An acidic protein surface with only small hydrophobic patches poses a double problem: a binder must cover the nonpolar atoms while leaving the surrounding carboxylates solvated or paired. The largely helical site considered here, on the acyl-CoA-binding protein from Comamonadaceae, is such a surface, and the binder is an antibody Fv. All structures and effects on binding are computed predictions, not measurements.

Target sequence: MSDLNTAFEAAKEAALNMSERPDNQTLLKLYGLYKQGAHGDNNEPKPGFTDFVASAKWNAWNQCKGMAQDDAKQQYIDMIQELL

Starting design: VH: QVKLVESGGGVVQPGRSLRLSCEASGFTFSKSFMHWVRQAPGKGLEWVAVILSNSGFTYYADSVKGRFTISRDNSKNTVFMQMDSLRAEDTAVYYCHRQTHVGKKLFSYWGQGTLVTVSS VL: DIQMTQSPSTLSASVGDRVTITCRASQSIKKWLAWYQQKAGKAPKLLIYKASSLQSGVPSRFSGSGSETDFTLTISSLQPDDVATYYCQQYNIALQTFGQGTKVEIK

Here is the predicted structure of the unmutated complex.
Amino acid sequence: MSDLNTAFEAAKEAALNMSERPDNQTLLKLYGLYKQGAHGDNNEPKPGFTDFVASAKWNAWNQCKGMAQDDAKQQYIDMIQELL
Amino acid sequence: QVKLVESGGGVVQPGRSLRLSCEASGFTFSKSFMHWVRQAPGKGLEWVAVILSNSGFTYYADSVKGRFTISRDNSKNTVFMQMDSLRAEDTAVYYCHRQTHVGKKLFSYWGQGTLVTVSS
Amino acid sequence: DIQMTQSPSTLSASVGDRVTITCRASQSIKKWLAWYQQKAGKAPKLLIYKASSLQSGVPSRFSGSGSETDFTLTISSLQPDDVATYYCQQYNIALQTFGQGTKVEIK
């Protein structure tokens, strides 16, 4: 188990236990970075235009396309650590 | 108030085992990452292990991987360290430790330590 | 793995002297550095976090600076109560690495 993967898992858990909820724009950015770190590029079909939440999540992940998984993990960790 | 109390230290021969315990109070234990940090006599601090809060995921310093196992029992607010195949270089005071951010500030809590001596 | 190197290993100074301890990380740790004070027979005490943020209750003669790889703890006017060993610590959310320590003594 690498140091990066340990910190990535810990950042996910710390986010679940935060005392204050970040705003929706911040949560979407975190979501996109998490998905890119965990799964790589977004290859999912775009959701239907009436599903605004799913579309926002899909777009947040899609904005990370091309970013290496380890870079996304590190950005996720850094962003969570600043928010704590 | 946060309180951490270690127990289980003692004198053992090389190759033997010990199990350390740390009882915690004054915070939400089930939401907390817990650490062990050790200090050999006259030497510096060495981080040893962490156990995460939700998944129970664990991570170890290279010096103890495969020999030490950190675990927790949330119903008892207790973190454990099973130390197997002990070596002379494992002789140290072992501290239970919590280091966490709350409201942009860092908080650091330590127990009193428990001494483990590995000697022939 | 990140390595933390402190210097000096031992430091002797007079009461009132300005004392500087340095800590170098083997790779960038941004601002995620803490300083600990440890007196003989006691658990470590947090002095500074985020490289420069002073912990509540710590005297203002302590200060920290630096980022990335090079960090400094400064005691502006050394007092007898400051005799201790000082450790830097790189940290993230779950992982920690300590420097080897700097023992500070009064002449």

Numbering is sequential along each chain. Antibody residues are marked HC (heavy chain) or LC (light chain), and unmarked residues belong to the target. Initially, HC Phe33, HC Leu52 and LC Ile93 gather around Ala10, the second HC loop hydrogen-bonds to Glu13, and LC Lys30 and LC Lys31 form salt bridges with Asp78 and Glu82, respectively. Each trial is compared with the parent sequence, the best design up to that point.

Trial 1 combines HC F33Y, HC S53N and HC Y59A, and its predicted binding outlook is strongly negative. In the parent sequence, HC Tyr59 covers Met1, Ser2, Asp3 and Thr6 and hydrogen-bonds to Asp3. Alanine could supply little of this, and both other mutations add bulk beside Glu13. The variant has no reliable modelled placement, so these explanations remain inferences.

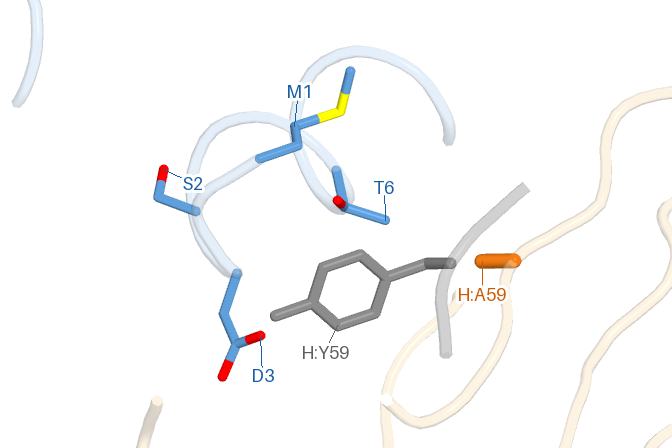
HC Y59A near Met1, Ser2, Asp3 and Thr6, with the old side chain gray, the new one orange and target residues blue. Throughout, dashed lines are the polar contacts of just the one model drawn; the text counts only contacts that most of the models share.

In trial 2, the computed binding call for HC L52V, HC Y59R and LC A94E is a large loss. No dependable complex emerges. Valine may shorten the reach of HC Leu52 toward Glu9, Ala10 and Glu13, while LC Glu94 would bring negative charge to an already acidic surface.

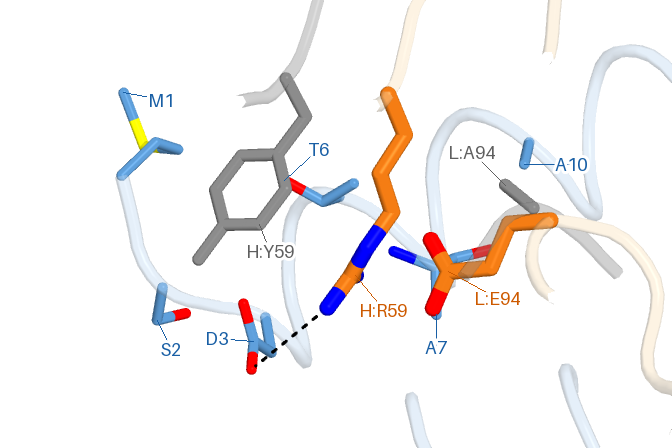
HC Y59R and LC A94E with target residues including Asp3, Thr6 and Ala10.

Trial 3 tests HC S53G, HC F57L and HC Y59M on the target: an improvement is predicted. HC Gly53 gives up a side-chain hydrogen bond to Glu13 but keeps the backbone one. HC Leu57 retains Met1 and exchanges Thr6 for Glu9, while HC Met59 keeps only the packing against Asp3 and Thr6. LC Leu95 also leaves Thr6. The contacts do not readily explain the gain, although flexible aliphatic chains may fit here better than rings. All three mutations are carried forward.

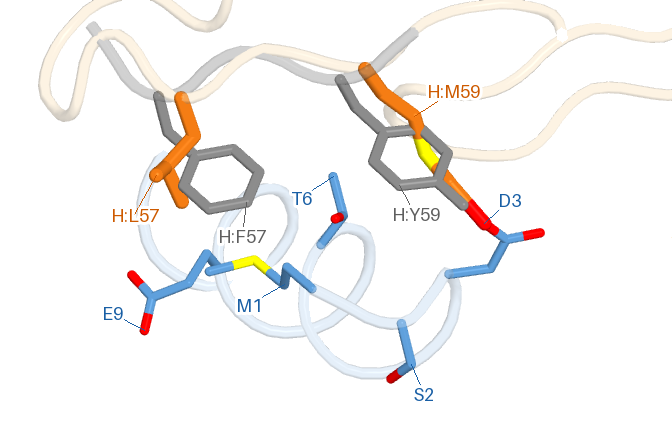
HC Y59M and HC F57L near Met1, Asp3, Thr6 and Glu9.

For trial 4, with HC L52R, HC H101Y and LC I29V, the modelled outlook is sharply negative. The binding geometry is unresolved. Arginine might seem suited to Glu9 and Glu13, but it replaces a leucine that also covers the nonpolar Ala10. HC Tyr101 could separately disturb packing on Leu84, whereas LC Ile29 has no stable contact to lose.

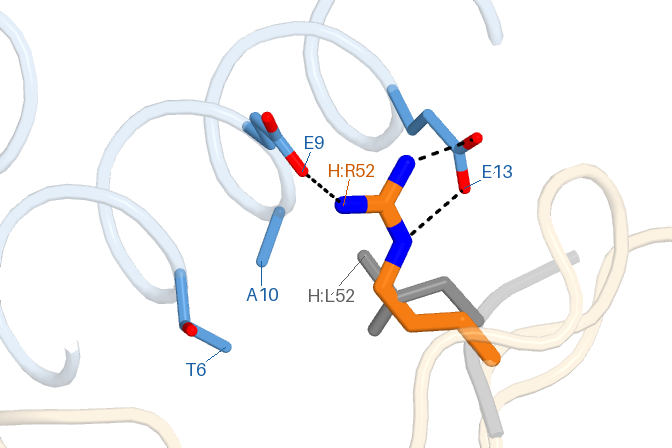
HC L52R beside Thr6, Glu9, Ala10 and Glu13.

The predicted call for trial 5, comprising HC F33H, HC L52R and HC M59Y, is a heavy loss. The antibody cannot be placed with confidence. Since the starting design accommodates HC Tyr59, suspicion falls on the two polar replacements, which would remove much of the hydrophobic cover over Ala10.

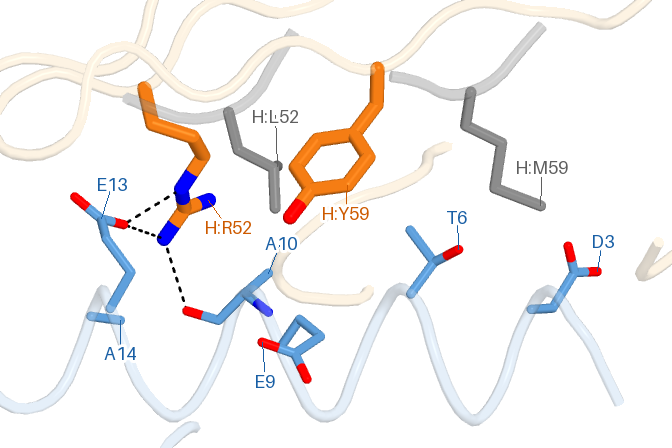
HC L52R and HC M59Y near Asp3, Thr6, Ala10 and Glu13.

Trial 6 brings LC K31R, LC I93A and LC L95F to the target, and impaired binding is expected. LC Ile93 spans Ala10, Ala11, Ile80, Gln81 and Leu84, with a backbone hydrogen bond to Gln81; alanine meets only Ala7. LC Arg31 loses the Glu82 salt bridge despite conserving the charge, and LC Phe95, like the leucine before it, finds no lasting partner. Either the lost packing or the lost ion pair could account for the decline.

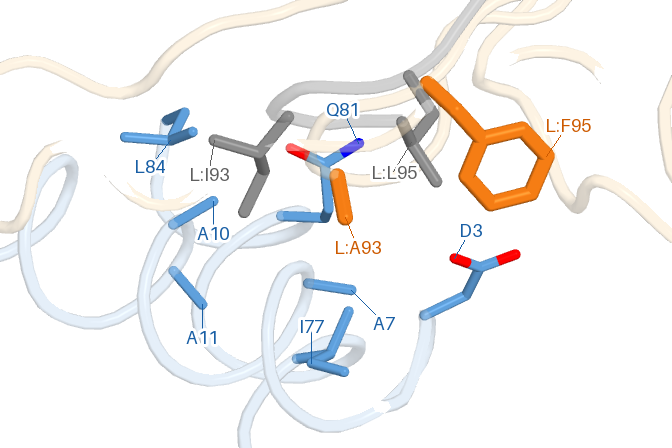
LC I93A and LC L95F near Ala7, Ala10, Gln81 and Leu84.

With HC K31S, HC L52H and HC M59K, trial 7 has a markedly negative computed outlook. Its orientation is uncertain. Serine may fall short of Asn17, against which HC Lys31 rests, while histidine and lysine replace nonpolar groups lying on Ala10 and Thr6, respectively. Any attraction between HC Lys59 and Asp3 appears insufficient to compensate.

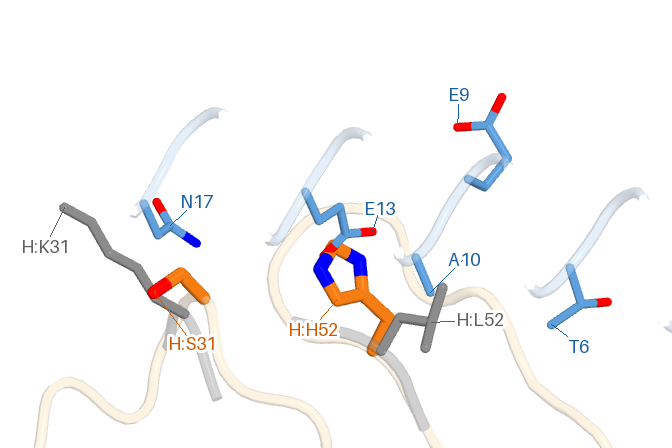
HC L52H and HC K31S superimposed on the parent pose, near Ala10, Glu13 and Asn17.

In trial 8, the call for HC F33Y, HC L52V and LC I93N is a large predicted loss. All three side chains packed around Ala10 change together, and no convincing arrangement results. Asparagine is close to isoleucine in size, but its amide would probably be costly to bury against Ala11 and Ile80.

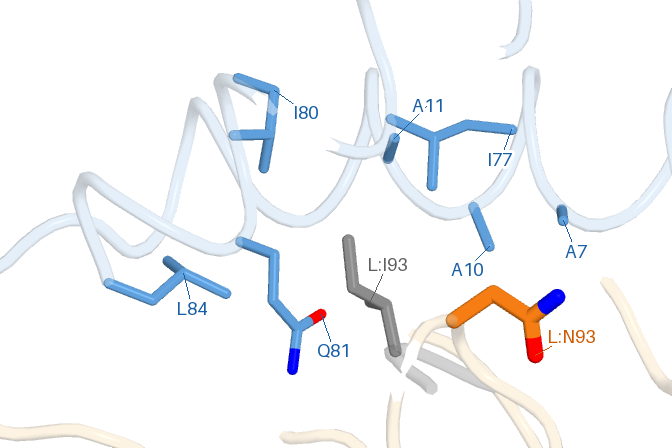
LC I93N among Ala7, Ala10, Ala11, Ile80 and Leu84.

Trial 9 sets HC L52W, HC K104I and LC I93N against the target: severe impairment is predicted. The new contacts cannot be assigned. Tryptophan may crowd Ala10, and asparagine again introduces polarity into a hydrophobic patch. Isoleucine also lacks the amine with which HC Lys104 can hydrogen-bond to the Glu82 backbone.

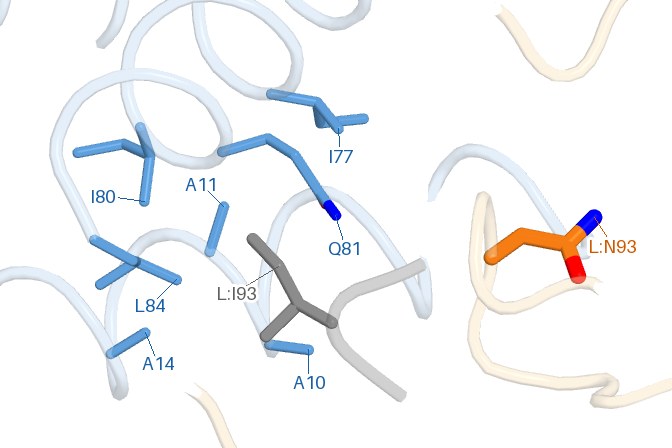
LC I93N superimposed on the parent pose, near Ala10, Ile80, Gln81 and Leu84.

Trial 10 introduces HC L52Y, HC N54Q and LC I93L, with a strongly negative modelled outlook. Leucine preserves the hydrophobicity of LC Ile93 but moves its branch point, glutamine lengthens a residue hydrogen-bonded to Glu13 and Asn17, and tyrosine adds a ring beside Ala10. Poor shape matching is plausible, but there is no trustworthy structure to confirm it.

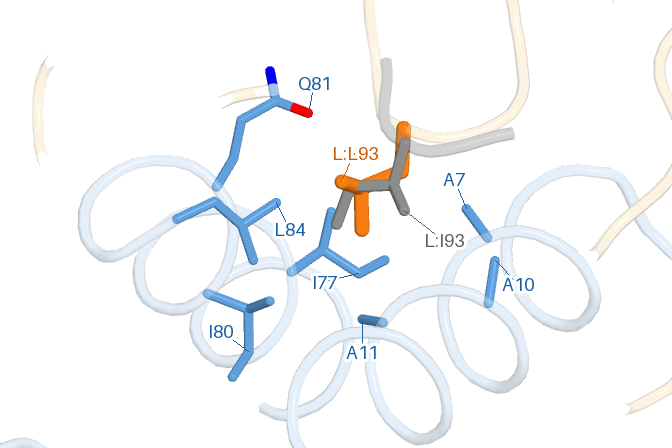
LC I93L beside Ala10, Ala11, Ile80, Gln81 and Leu84.

For HC F33W, HC L52I and LC N92I in trial 11, the computed call is a major loss. The complex is again poorly defined. LC Asn92 only grazes Gln81, so the likelier cause lies over Ala10 and Glu13, where a larger ring and a β-branched neighbour may compete for space.

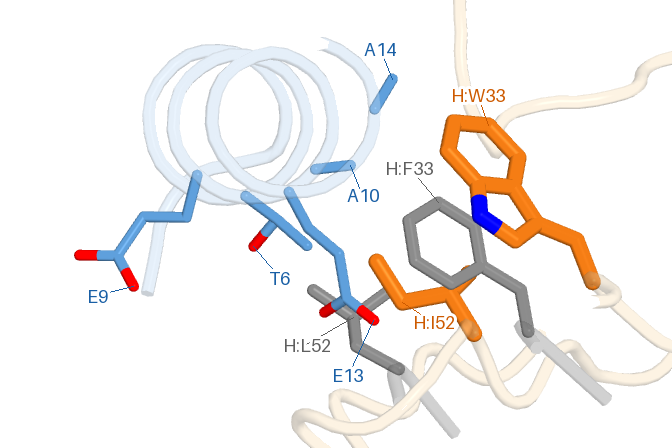
HC L52I and HC F33W facing Glu9, Ala10, Glu13 and Ala14.

Trial 12 presents HC L52R, HC M59Y and LC I93Y to the target, and the prediction is severe impairment. No clear binding mode is found. Charge at HC position 52 and a bulky phenol at LC position 93 could both obstruct close approach to Ala10, although neither effect is isolated.

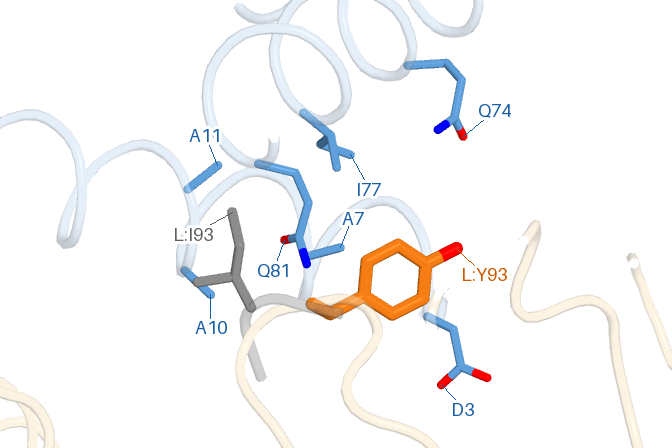
LC I93Y near Ala7, Ala10, Ala11, Ile77 and Gln81.

Trial 13 combines HC G56S, HC G103R and LC N92S, and its predicted binding outlook is positive. Where HC Gly103 only brushes Leu84, arginine reaches out to pack against Glu20. The opposite charges probably help, although no salt bridge is modelled. HC Ser56 and LC Ser92 remain, like their predecessors, in marginal contact with Glu13 and Gln81. The arginine is thus a plausible but unproven source of the gain, and all three mutations enter the parent sequence.

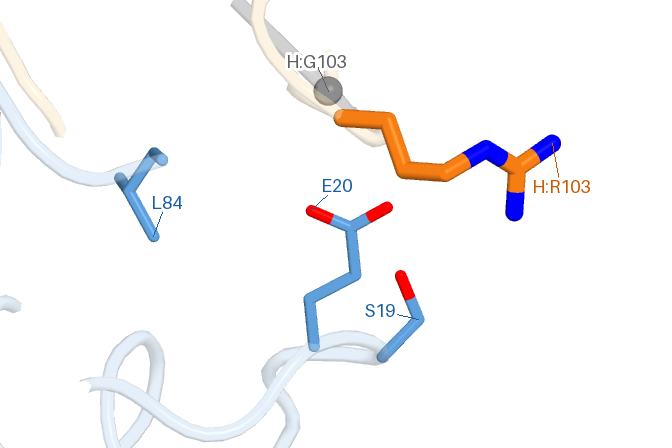
HC G103R with Ser19, Glu20 and Leu84.

In trial 14, the modelled call for HC G53R, HC L57K and HC K104M is a large loss. HC Arg53 packs against Asn17, which HC Lys31 no longer contacts, and the hydrogen bonds from HC positions 53 and 55 to Glu13 disappear. HC Lys57 keeps Glu9 but loses Met1. HC Met104 merely skims Gln81 and Leu84, whereas lysine bonds to the backbones of Glu82 and Leu84 and rests on Leu83. Both polar anchors therefore appear weakened.

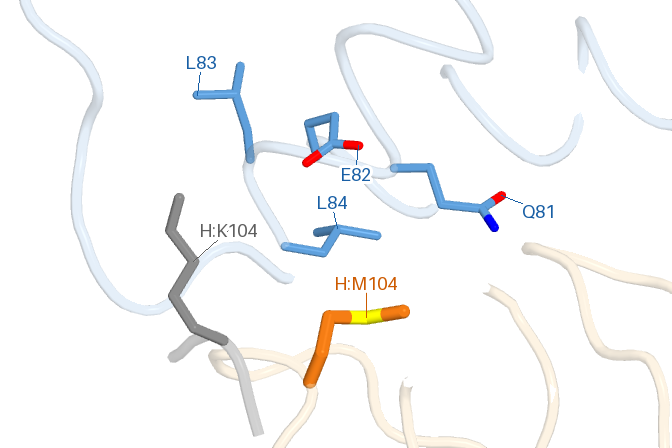
HC K104M beside Gln81, Glu82, Leu83 and Leu84.

Trial 15 tests HC G53N, HC S55Y and HC K104Y on the target: pronounced impairment is expected. HC Asn53 maintains the backbone bond to Glu13, but HC Tyr55 loses the bonds made by serine, perhaps because its ring cannot fit. HC Tyr104 preserves the Leu83 and Leu84 interactions but not the bond to Glu82, and HC Arg103 leaves Glu20. Aromatic packing seems a poor substitute for these polar contacts.

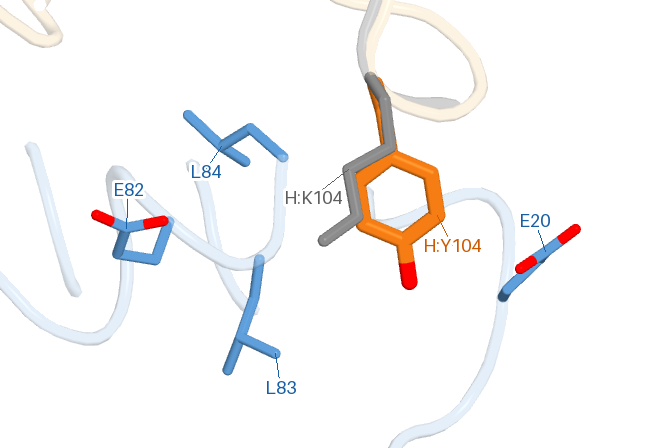
HC K104Y with Glu20, Glu82, Leu83 and Leu84.

For trial 16, with HC L52I, HC N54R and LC S92V, the computed outlook is negative. HC Ile52 still covers Ala10, and LC Val92 lightly meets Ile77 and Gln81. HC Arg54 keeps its backbone bond to Glu13 but not the packing, while HC Gly53 releases Glu13 and HC Lys104 releases Leu83. A backbone bond to Gln81 shifts from LC Tyr91 to LC Ile93. A looser hold on Glu13 may explain the decline.

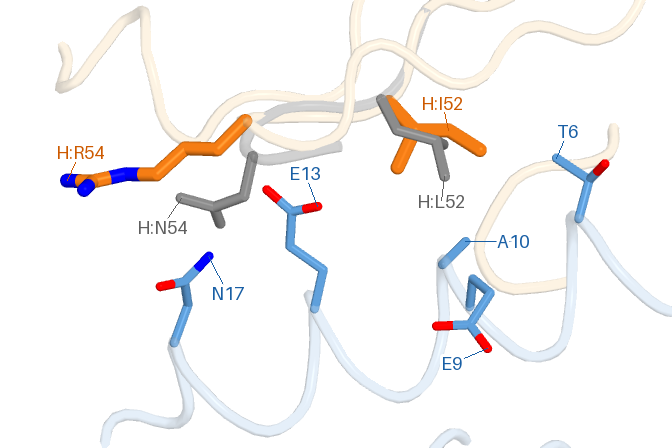
HC L52I and HC N54R near Glu9, Ala10, Glu13 and Asn17.

The best design overall is that of trial 13, carrying HC S53G, HC G56S, HC F57L, HC Y59M, HC G103R and LC N92S. Its interface is modelled with confidence, and its predicted binding is far better than that of the starting design.

Final design: VH: QVKLVESGGGVVQPGRSLRLSCEASGFTFSKSFMHWVRQAPGKGLEWVAVILGNSSLTMYADSVKGRFTISRDNSKNTVFMQMDSLRAEDTAVYYCHRQTHVRKKLFSYWGQGTLVTVSS VL: DIQMTQSPSTLSASVGDRVTITCRASQSIKKWLAWYQQKAGKAPKLLIYKASSLQSGVPSRFSGSGSETDFTLTISSLQPDDVATYYCQQYSIALQTFGQGTKVEIK

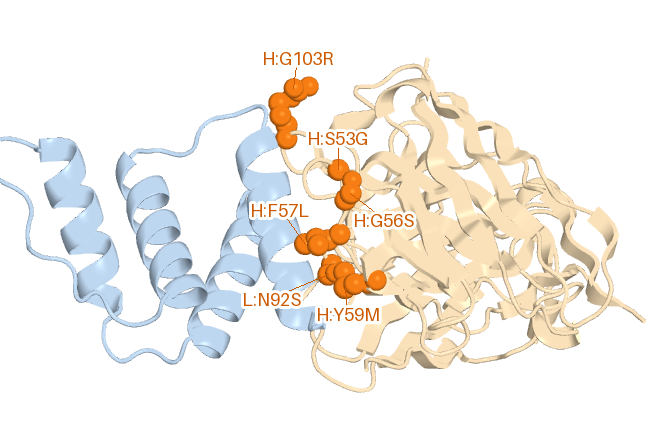
The final complex, with the target pale blue, the binder pale orange and side chains that differ from the start as orange spheres.

The predictions favor a closely fitted hydrophobic centre over Ala10, formed by HC Phe33, HC Leu52 and LC Ile93. Every trial altering this centre fares worse, although no mutation is tested alone. Around it, they favor compact residues at HC positions 53 to 55 to hydrogen-bond with Glu13, lysine at HC position 104 for the target's C-terminal backbone, LC Trp32 against Gln81 and Glu82, and LC Lys30 and LC Lys31 opposite Asp78 and Glu82. Gains accompany changes at the rim: flexible nonpolar chains at HC positions 57 and 59, and arginine at HC position 103 near Glu20. The changes to avoid are added bulk or polarity over Ala10, large side chains in the turn that holds Glu13, and positive charge introduced at the expense of existing packing or hydrogen bonds.